Engineer: A phenylalanine on one strand of the target lies against both antibody chains. The target is a HicA-family addiction module toxin from Bacillota: MASWKDFRKFLLNDGWIFVRHGSRDDIYEKELPNGEILRTRVSKSSGEIGKGLFSQILKKDLGGITKEEFNKTLKKKKK

The starting antibody Fv is: VH: EVQLLESGGGLVQPGGSLRLSCAASGFTDDLYLMNWVRQAPGKGLEWVSSIIVINGRTYYADSVKGRFTISRDNSKNTLYLQMNSLRAEDTAVYYCAGYDLLNATYVWGQGTTVTVSS VL: DIQMTQSPSSLSASVGDRVTITCRSSQRIYESLNWYQQKPGKAPKLLIFVASNLESGVPSRFRGSGSETDFTLTISGLQPEDSATYYCQQGYRNLWTFGGGTKVEIK

Predicted complex (target, then binder):
Amino acid sequence: MASWKDFRKFLLNDGWIFVRHGSRDDIYEKELPNGEILRTRVSKSSGEIGKGLFSQILKKDLGGITKEEFNKTLKKKKK
Amino acid sequence: EVQLLESGGGLVQPGGSLRLSCAASGFTDDLYLMNWVRQAPGKGLEWVSSIIVINGRTYYADSVKGRFTISRDNSKNTLYLQMNSLRAEDTAVYYCAGYDLLNATYVWGQGTTVTVSS
Amino acid sequence: DIQMTQSPSSLSASVGDRVTITCRSSQRIYESLNWYQQKPGKAPKLLIFVASNLESGVPSRFRGSGSETDFTLTISGLQPEDSATYYCQQGYRNLWTFGGGTKVEIK
Repeated sequence: MASWKDFRKFLLNDGWIFVRHGSRDDIYEKELPNGEILRTRVSKSSGEIGKGLFSQILKKDLGGITKEEFNKTLKKKKK
Repeated sequence: EVQLLESGGGLVQPGGSLRLSCAASGFTDDLYLMNWVRQAPGKGLEWVSSIIVINGRTYYADSVKGRFTISRDNSKNTLYLQMNSLRAEDTAVYYCAGYDLLNATYVWGQGTTVTVSS
Repeated sequence: DIQMTQSPSSLSASVGDRVTITCRSSQRIYESLNWYQQKPGKAPKLLIFVASNLESGVPSRFRGSGSETDFTLTISGLQPEDSATYYCQQGYRNLWTFGGGTKVEIK
């Protein structure tokens, strides 16, 4: 249900930084207070994220947040 | 397309202050990183300062830390550079440069000239 | 801090020549390298982004290559309007560093 555009917006709202462009993806990182670095990839495509892949992203890359938490962060406005 | 326009340059004495502005117009919602880059007469490009638009995190070159402050007014889509304790070596054309991460596009303003001289 | 070593600092060449400009970074930056052209009194103009992608409206005689630490801008078939100063710029992790520049003059 989330698009790659929505995922990018989530990352920017959640304090992730853009690190670099990859060949098919853009790379984002977030440093946690304990010094741990989270890393994820955002497809350059404009389509929807497959449901299975989205569940893996939430679990593996985003620290196990829920879809509700993702959507709440996505709705934050830029100031 | 995004357009950037700098203003606020001028002649100032050493130790003085100046505030530069960079007005952003067009489709600005996707700007990720805003920068000040300067170029002294006859010299190369030198990065000065950056701000991440969404969270306000700032970065400074060592040469300006403690003297310059980057800030942004989200309601006006305007980037600022407050320059204090100016020195002759701060004499340069100051460019505003933005990175639109979503579209992978870089945009530059035309520059504004700061001259620090007695 | 990532240092960018650009060479040569200047070159002189004839119309039609192939010229090569190099940049080396002090640490791995993957493909996070841009090339700019700057003419006197003008803002820098983006030519190449992400090491090898040609910006819209830029002539195909400009080519970027390289990755990791070693990068090259090549101009094949130099034209009079290519007389300018060229800069590389790394943007890895939101910190910008420029190379020292290469002034290209037409004989």

Analyst: Numbering is sequential along each chain, and residues without a heavy-chain or light-chain label are the target's. That phenylalanine is Phe18. All structures and outcomes here are computed predictions about the interface, not measurements.

Engineer: Light-chain Tyr30, in CDR-L1, rests against Arg20. Would Y30H disrupt binding?

Analyst: Yes, predicted binding suffers, and no reliable pose emerges. The smaller, more polar ring may cover arginine less well.

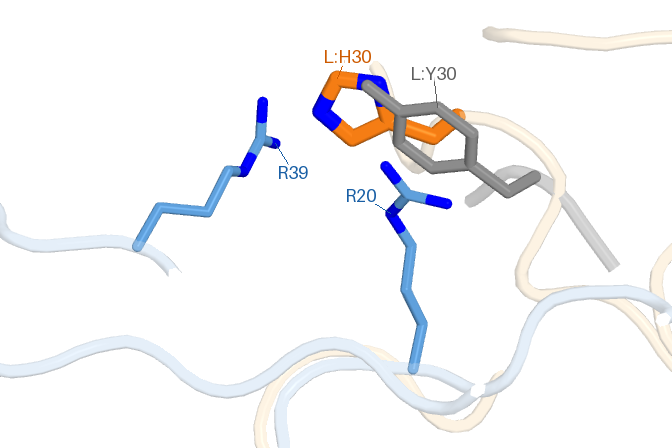
Light-chain Y30H near Arg20 and Arg39, with the old side chain gray, the new one orange and target residues blue. These views use one predicted model apiece and draw its polar contacts as dashes; the description keeps to bonds found in a majority of the models.

Engineer: Would light-chain Y30F, at that same Arg20 contact, help or hurt?

Analyst: Neither, really, in the prediction. Phenylalanine still meets Arg20, suggesting the hydroxyl is dispensable. The template stays.

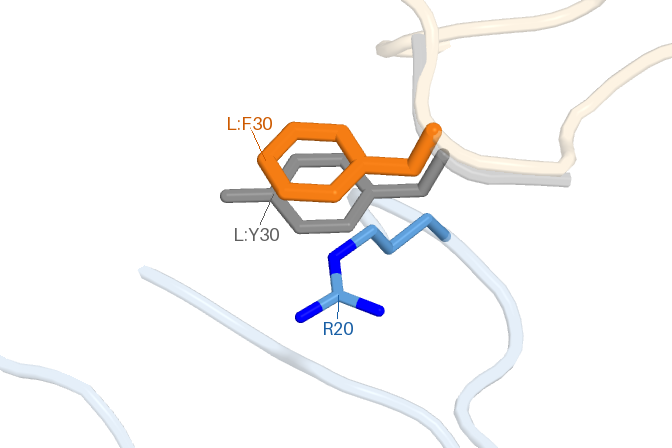
Light-chain Y30F beside Arg20.

Engineer: Light-chain Glu31 grazes Arg20 and His21. Light-chain Arg93, in CDR-L3, packs against Val19, pairs backbones with it and forms a salt bridge to Glu29. Would E31I/R93T beat the template?

Analyst: Probably not; it is predicted to fall short, with an uncertain pose. Threonine cannot form that salt bridge, though either mutation could be responsible.

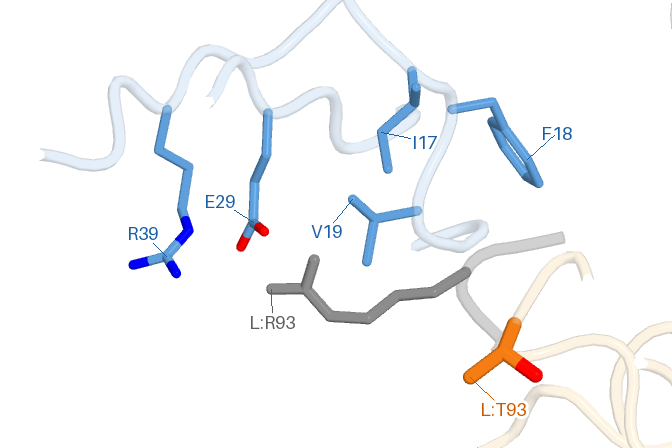
Light-chain R93T, overlaid on the template's pose, near Val19, Glu29 and Arg39.

Engineer: Light-chain Gly91 only brushes Val19. Would G91A disrupt binding?

Analyst: No, modelled binding looks undisturbed. The added methyl leaves that contact marginal, and the template stands.

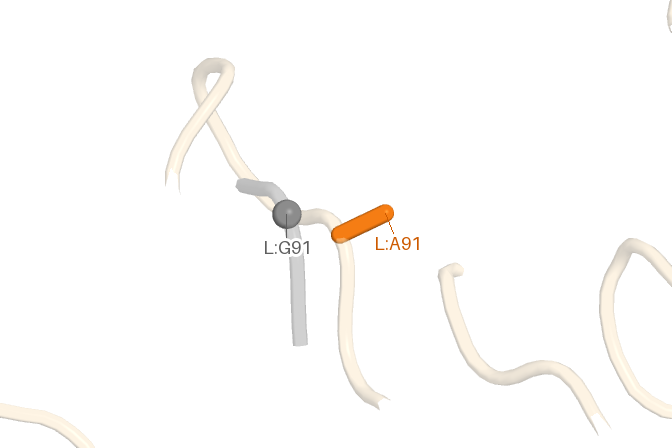
Light-chain G91A, with no target residue close enough to draw.

Engineer: Heavy-chain Leu101, in CDR-H3, contacts Phe18 and Tyr28, while light-chain Asn94 hydrogen-bonds to Phe18's backbone. Would heavy-chain L101F/light-chain N94D help or hurt?

Analyst: Hurt, by prediction, leaving no dependable pose. Aspartate lacks asparagine's side-chain hydrogen-bond donor, which might matter, but the pair cannot separate the two effects.

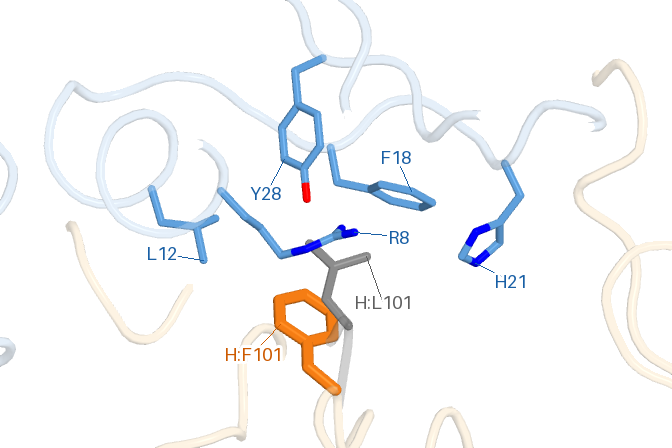
Heavy-chain L101F, overlaid on the template's pose, near Leu12, Phe18 and Tyr28.

Engineer: Would light-chain Y30D/G91K, replacing the ring on Arg20 and the glycine near Val19, outdo the template?

Analyst: Probably not; predicted binding is weaker and the placement uncertain. Aspartate could complement arginine's charge but gives up the ring, while lysine may crowd the loop.

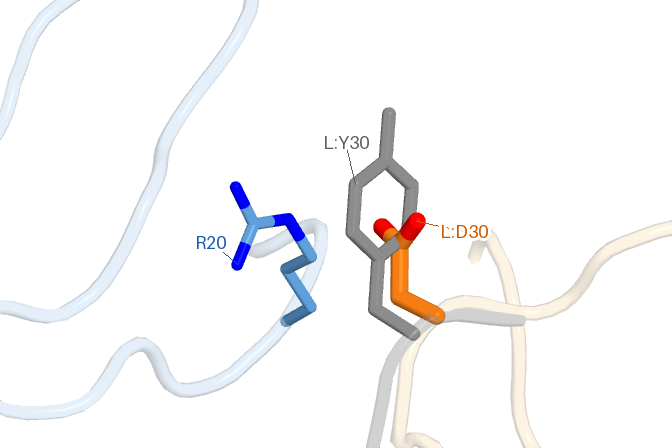
Light-chain Y30D, overlaid on the template's pose, beside Arg20.

Engineer: Heavy-chain Tyr32, in CDR-H1, packs against Leu12 and Phe18 and hydrogen-bonds to Phe18's backbone. Would Y32L disrupt binding?

Analyst: Yes, that is the prediction, and the pose becomes unreliable. Leucine offers neither ring nor hydroxyl, and either could matter.

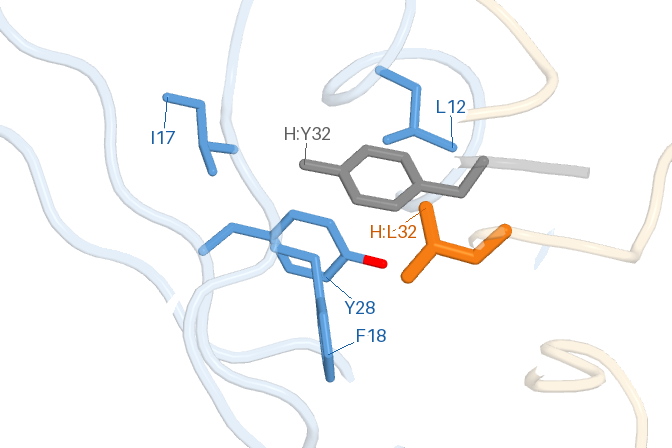
Heavy-chain Y32L near Leu12 and Phe18.

Engineer: Heavy-chain Ala104, in CDR-H3, has no lasting target contact. Would A104T help or hurt?

Analyst: Help, as modelled, and this mutant becomes the template. Threonine just reaches His21, too faint a contact to explain the gain.

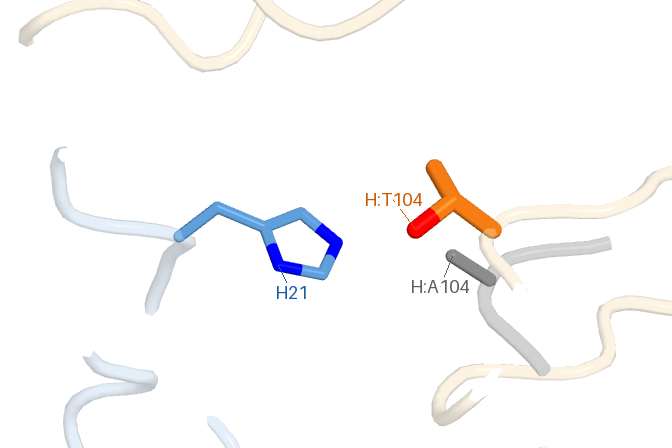
Heavy-chain A104T beside His21.

Engineer: Heavy-chain Tyr32 and Leu101 both contact Phe18. Would Y32F/L101V beat the template?

Analyst: Probably not; it is predicted to fall far short, without a trustworthy pose. Losing the hydroxyl's backbone bond and shortening the leucine may both loosen the hold on Phe18.

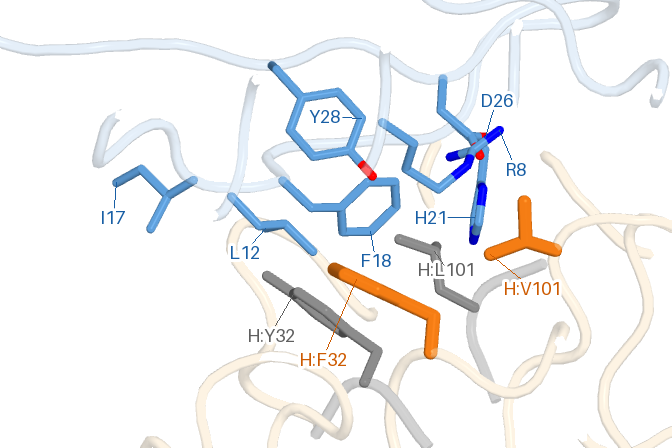
Heavy-chain Y32F/L101V around Leu12, Phe18 and Tyr28.

Engineer: Heavy-chain Leu31, in CDR-H1, makes no consistent contact, and heavy-chain Leu101 sits on Phe18. Would L31Y/L101F disrupt binding?

Analyst: No, predicted binding improves greatly, making this the template. The pose shifts. Heavy-chain Tyr31 lies along the helix at Lys9, Leu12 and Asn13, hydrogen-bonding to Asn13. Heavy-chain Phe101 covers Leu12 and Phe18, and its backbone bonds to Arg8. Heavy-chain Asn103 gains a hydrogen bond to Lys5, while heavy-chain Tyr32 stops packing on Leu12 and Phe18.

The new rings plausibly bury this hydrophobic patch better, though neither earns the credit alone. L101F also appeared in a losing pair, so its context seems to matter.

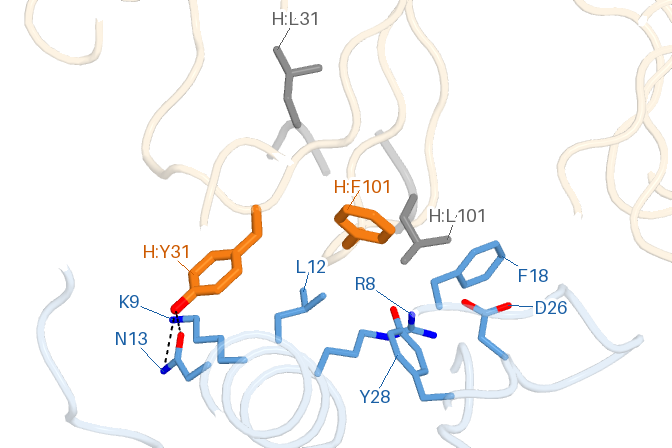
Heavy-chain L31Y/L101F against Arg8, Lys9, Leu12, Asn13 and Phe18.

Engineer: Heavy-chain Arg57, in CDR-H2, lies against Ile17, and light-chain Asn94 now packs against Phe18. Would heavy-chain R57Q/light-chain N94F help or hurt?

Analyst: Hurt badly, the prediction says. The glutamine loses Ile17, while the phenylalanine touches both Ile17 and Phe18. Arginine's reach may be missed, or the ring may fit poorly; the contacts don't settle it.

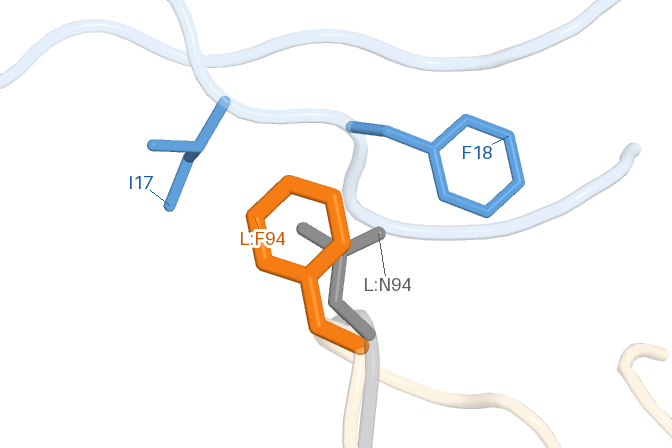
Light-chain N94F beside Ile17 and Phe18.

Engineer: Heavy-chain Leu102 nestles against Lys5, Arg8 and Lys9, and light-chain Ser32 skims Arg20 and His21. Would heavy-chain L102N/light-chain S32L surpass the template?

Analyst: Probably not; modelled binding is much weaker, with no convincing pose. Those basic residues have long hydrocarbon stems that may prefer leucine to asparagine. The bulkier light-chain residue could also crowd the strand.

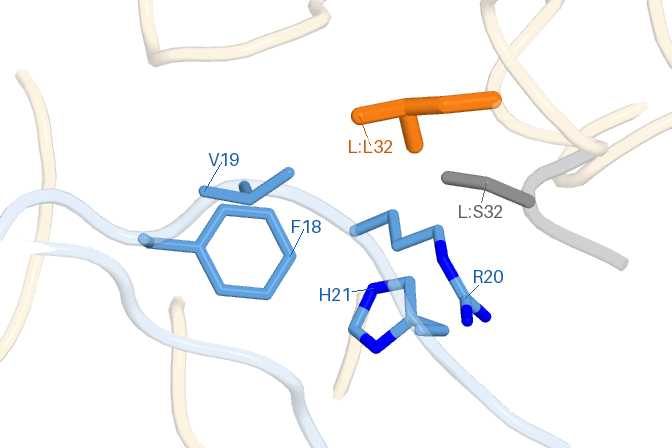
Light-chain S32L near Val19, Arg20 and His21.

Engineer: Heavy-chain Ile54, in CDR-H2, contacts Lys78, and light-chain Glu31 grazes His21 and Gly22. Would heavy-chain I54Y/light-chain E31N disrupt binding?

Analyst: Yes, severely, by prediction. The tyrosine meets Leu12 instead, and the asparagine only brushes His21, Gly22 and Ser23. Extra bulk or losing a negative charge against this basic target might be responsible.

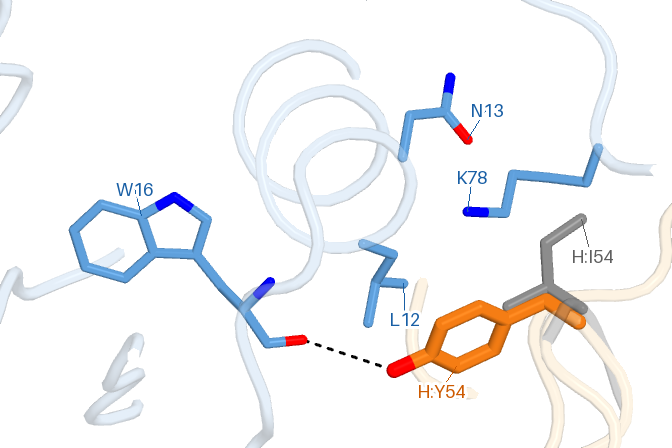
Heavy-chain I54Y near Leu12, Asn13 and Lys78.

Engineer: Heavy-chain Thr104 lightly touches Arg8 and Asp26, while light-chain Tyr92 packs against Val19 and Arg20. Would heavy-chain T104L/light-chain Y92V help or hurt?

Analyst: Help, as computed, and the template takes both. The leucine packs against Arg8 and Lys44, whereas the valine keeps only faint contact with Val19 and Arg20. Light-chain Glu31 gains packing on Gly22, and light-chain Val50 on Lys44. Covering basic side-chain stems may contribute, but neither mutation is isolated.

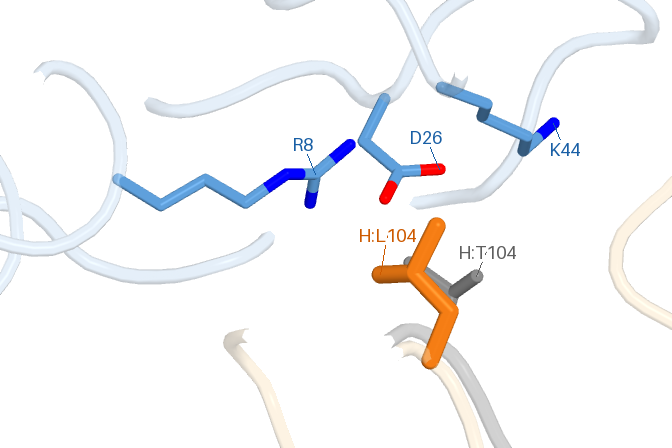
Heavy-chain T104L near Arg8, Asp26 and Lys44.

Engineer: Light-chain Tyr30 still meets Arg20, and light-chain Glu31 now pairs backbones with His21 and contacts Gly22 and Ser23. Would Y30F/E31D beat the template?

Analyst: Probably not; they are predicted to be about even. Those contacts persist, and the aspartate adds a hydrogen bond to Ser23's backbone. Keeping ring and charge probably explains the tie, and the template stays.

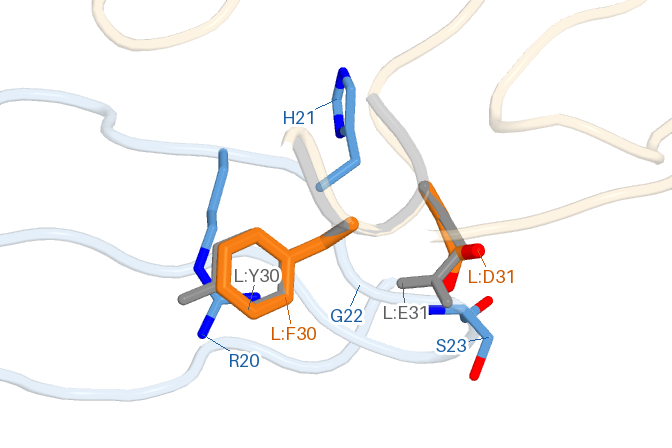
Light-chain Y30F/E31D along Arg20, His21, Gly22 and Ser23.

Engineer: Which design comes out best overall?

Analyst: The one carrying heavy-chain L31Y/L101F/A104L and light-chain Y92V, with a confidently modelled interface and far better predicted binding than the start: VH: EVQLLESGGGLVQPGGSLRLSCAASGFTDDYYLMNWVRQAPGKGLEWVSSIIVINGRTYYADSVKGRFTISRDNSKNTLYLQMNSLRAEDTAVYYCAGYDFLNLTYVWGQGTTVTVSS VL: DIQMTQSPSSLSASVGDRVTITCRSSQRIYESLNWYQQKPGKAPKLLIFVASNLESGVPSRFRGSGSETDFTLTISGLQPEDSATYYCQQGVRNLWTFGGGTKVEIK

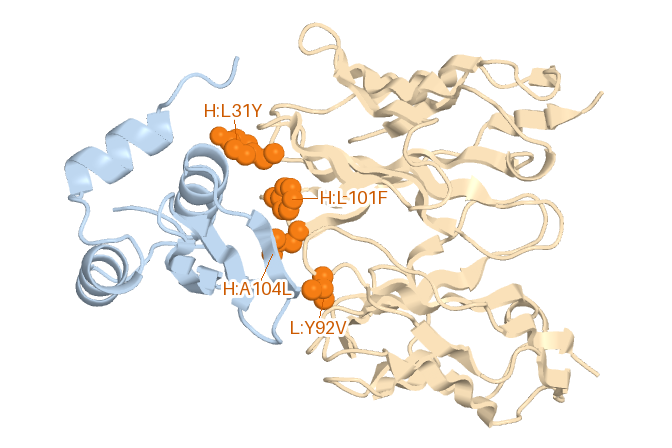
The final complex, with the target pale blue, the binder pale orange and changed side chains as orange spheres.

Engineer: So what does this target want?

Analyst: The predictions favor aromatic rings at heavy-chain 31 and 101 together, covering the helix and Phe18, and leucines at heavy-chain 102 and 104 against the stems of Lys5, Arg8, Lys9 and Lys44. Along the strand, they favor tyrosine or phenylalanine at light-chain 30 for Arg20, an acidic residue at light-chain 31 pairing backbones with His21, and light-chain Arg93 bridging to Glu29.

They argue against histidine at light-chain 30 and, in the starting pose, leucine at heavy-chain 32. More tentatively, since these mutations came in pairs, they favor keeping heavy-chain Arg57 on Ile17 and light-chain Asn94 on Phe18, and avoiding extra bulk at heavy-chain 54 or light-chain 32.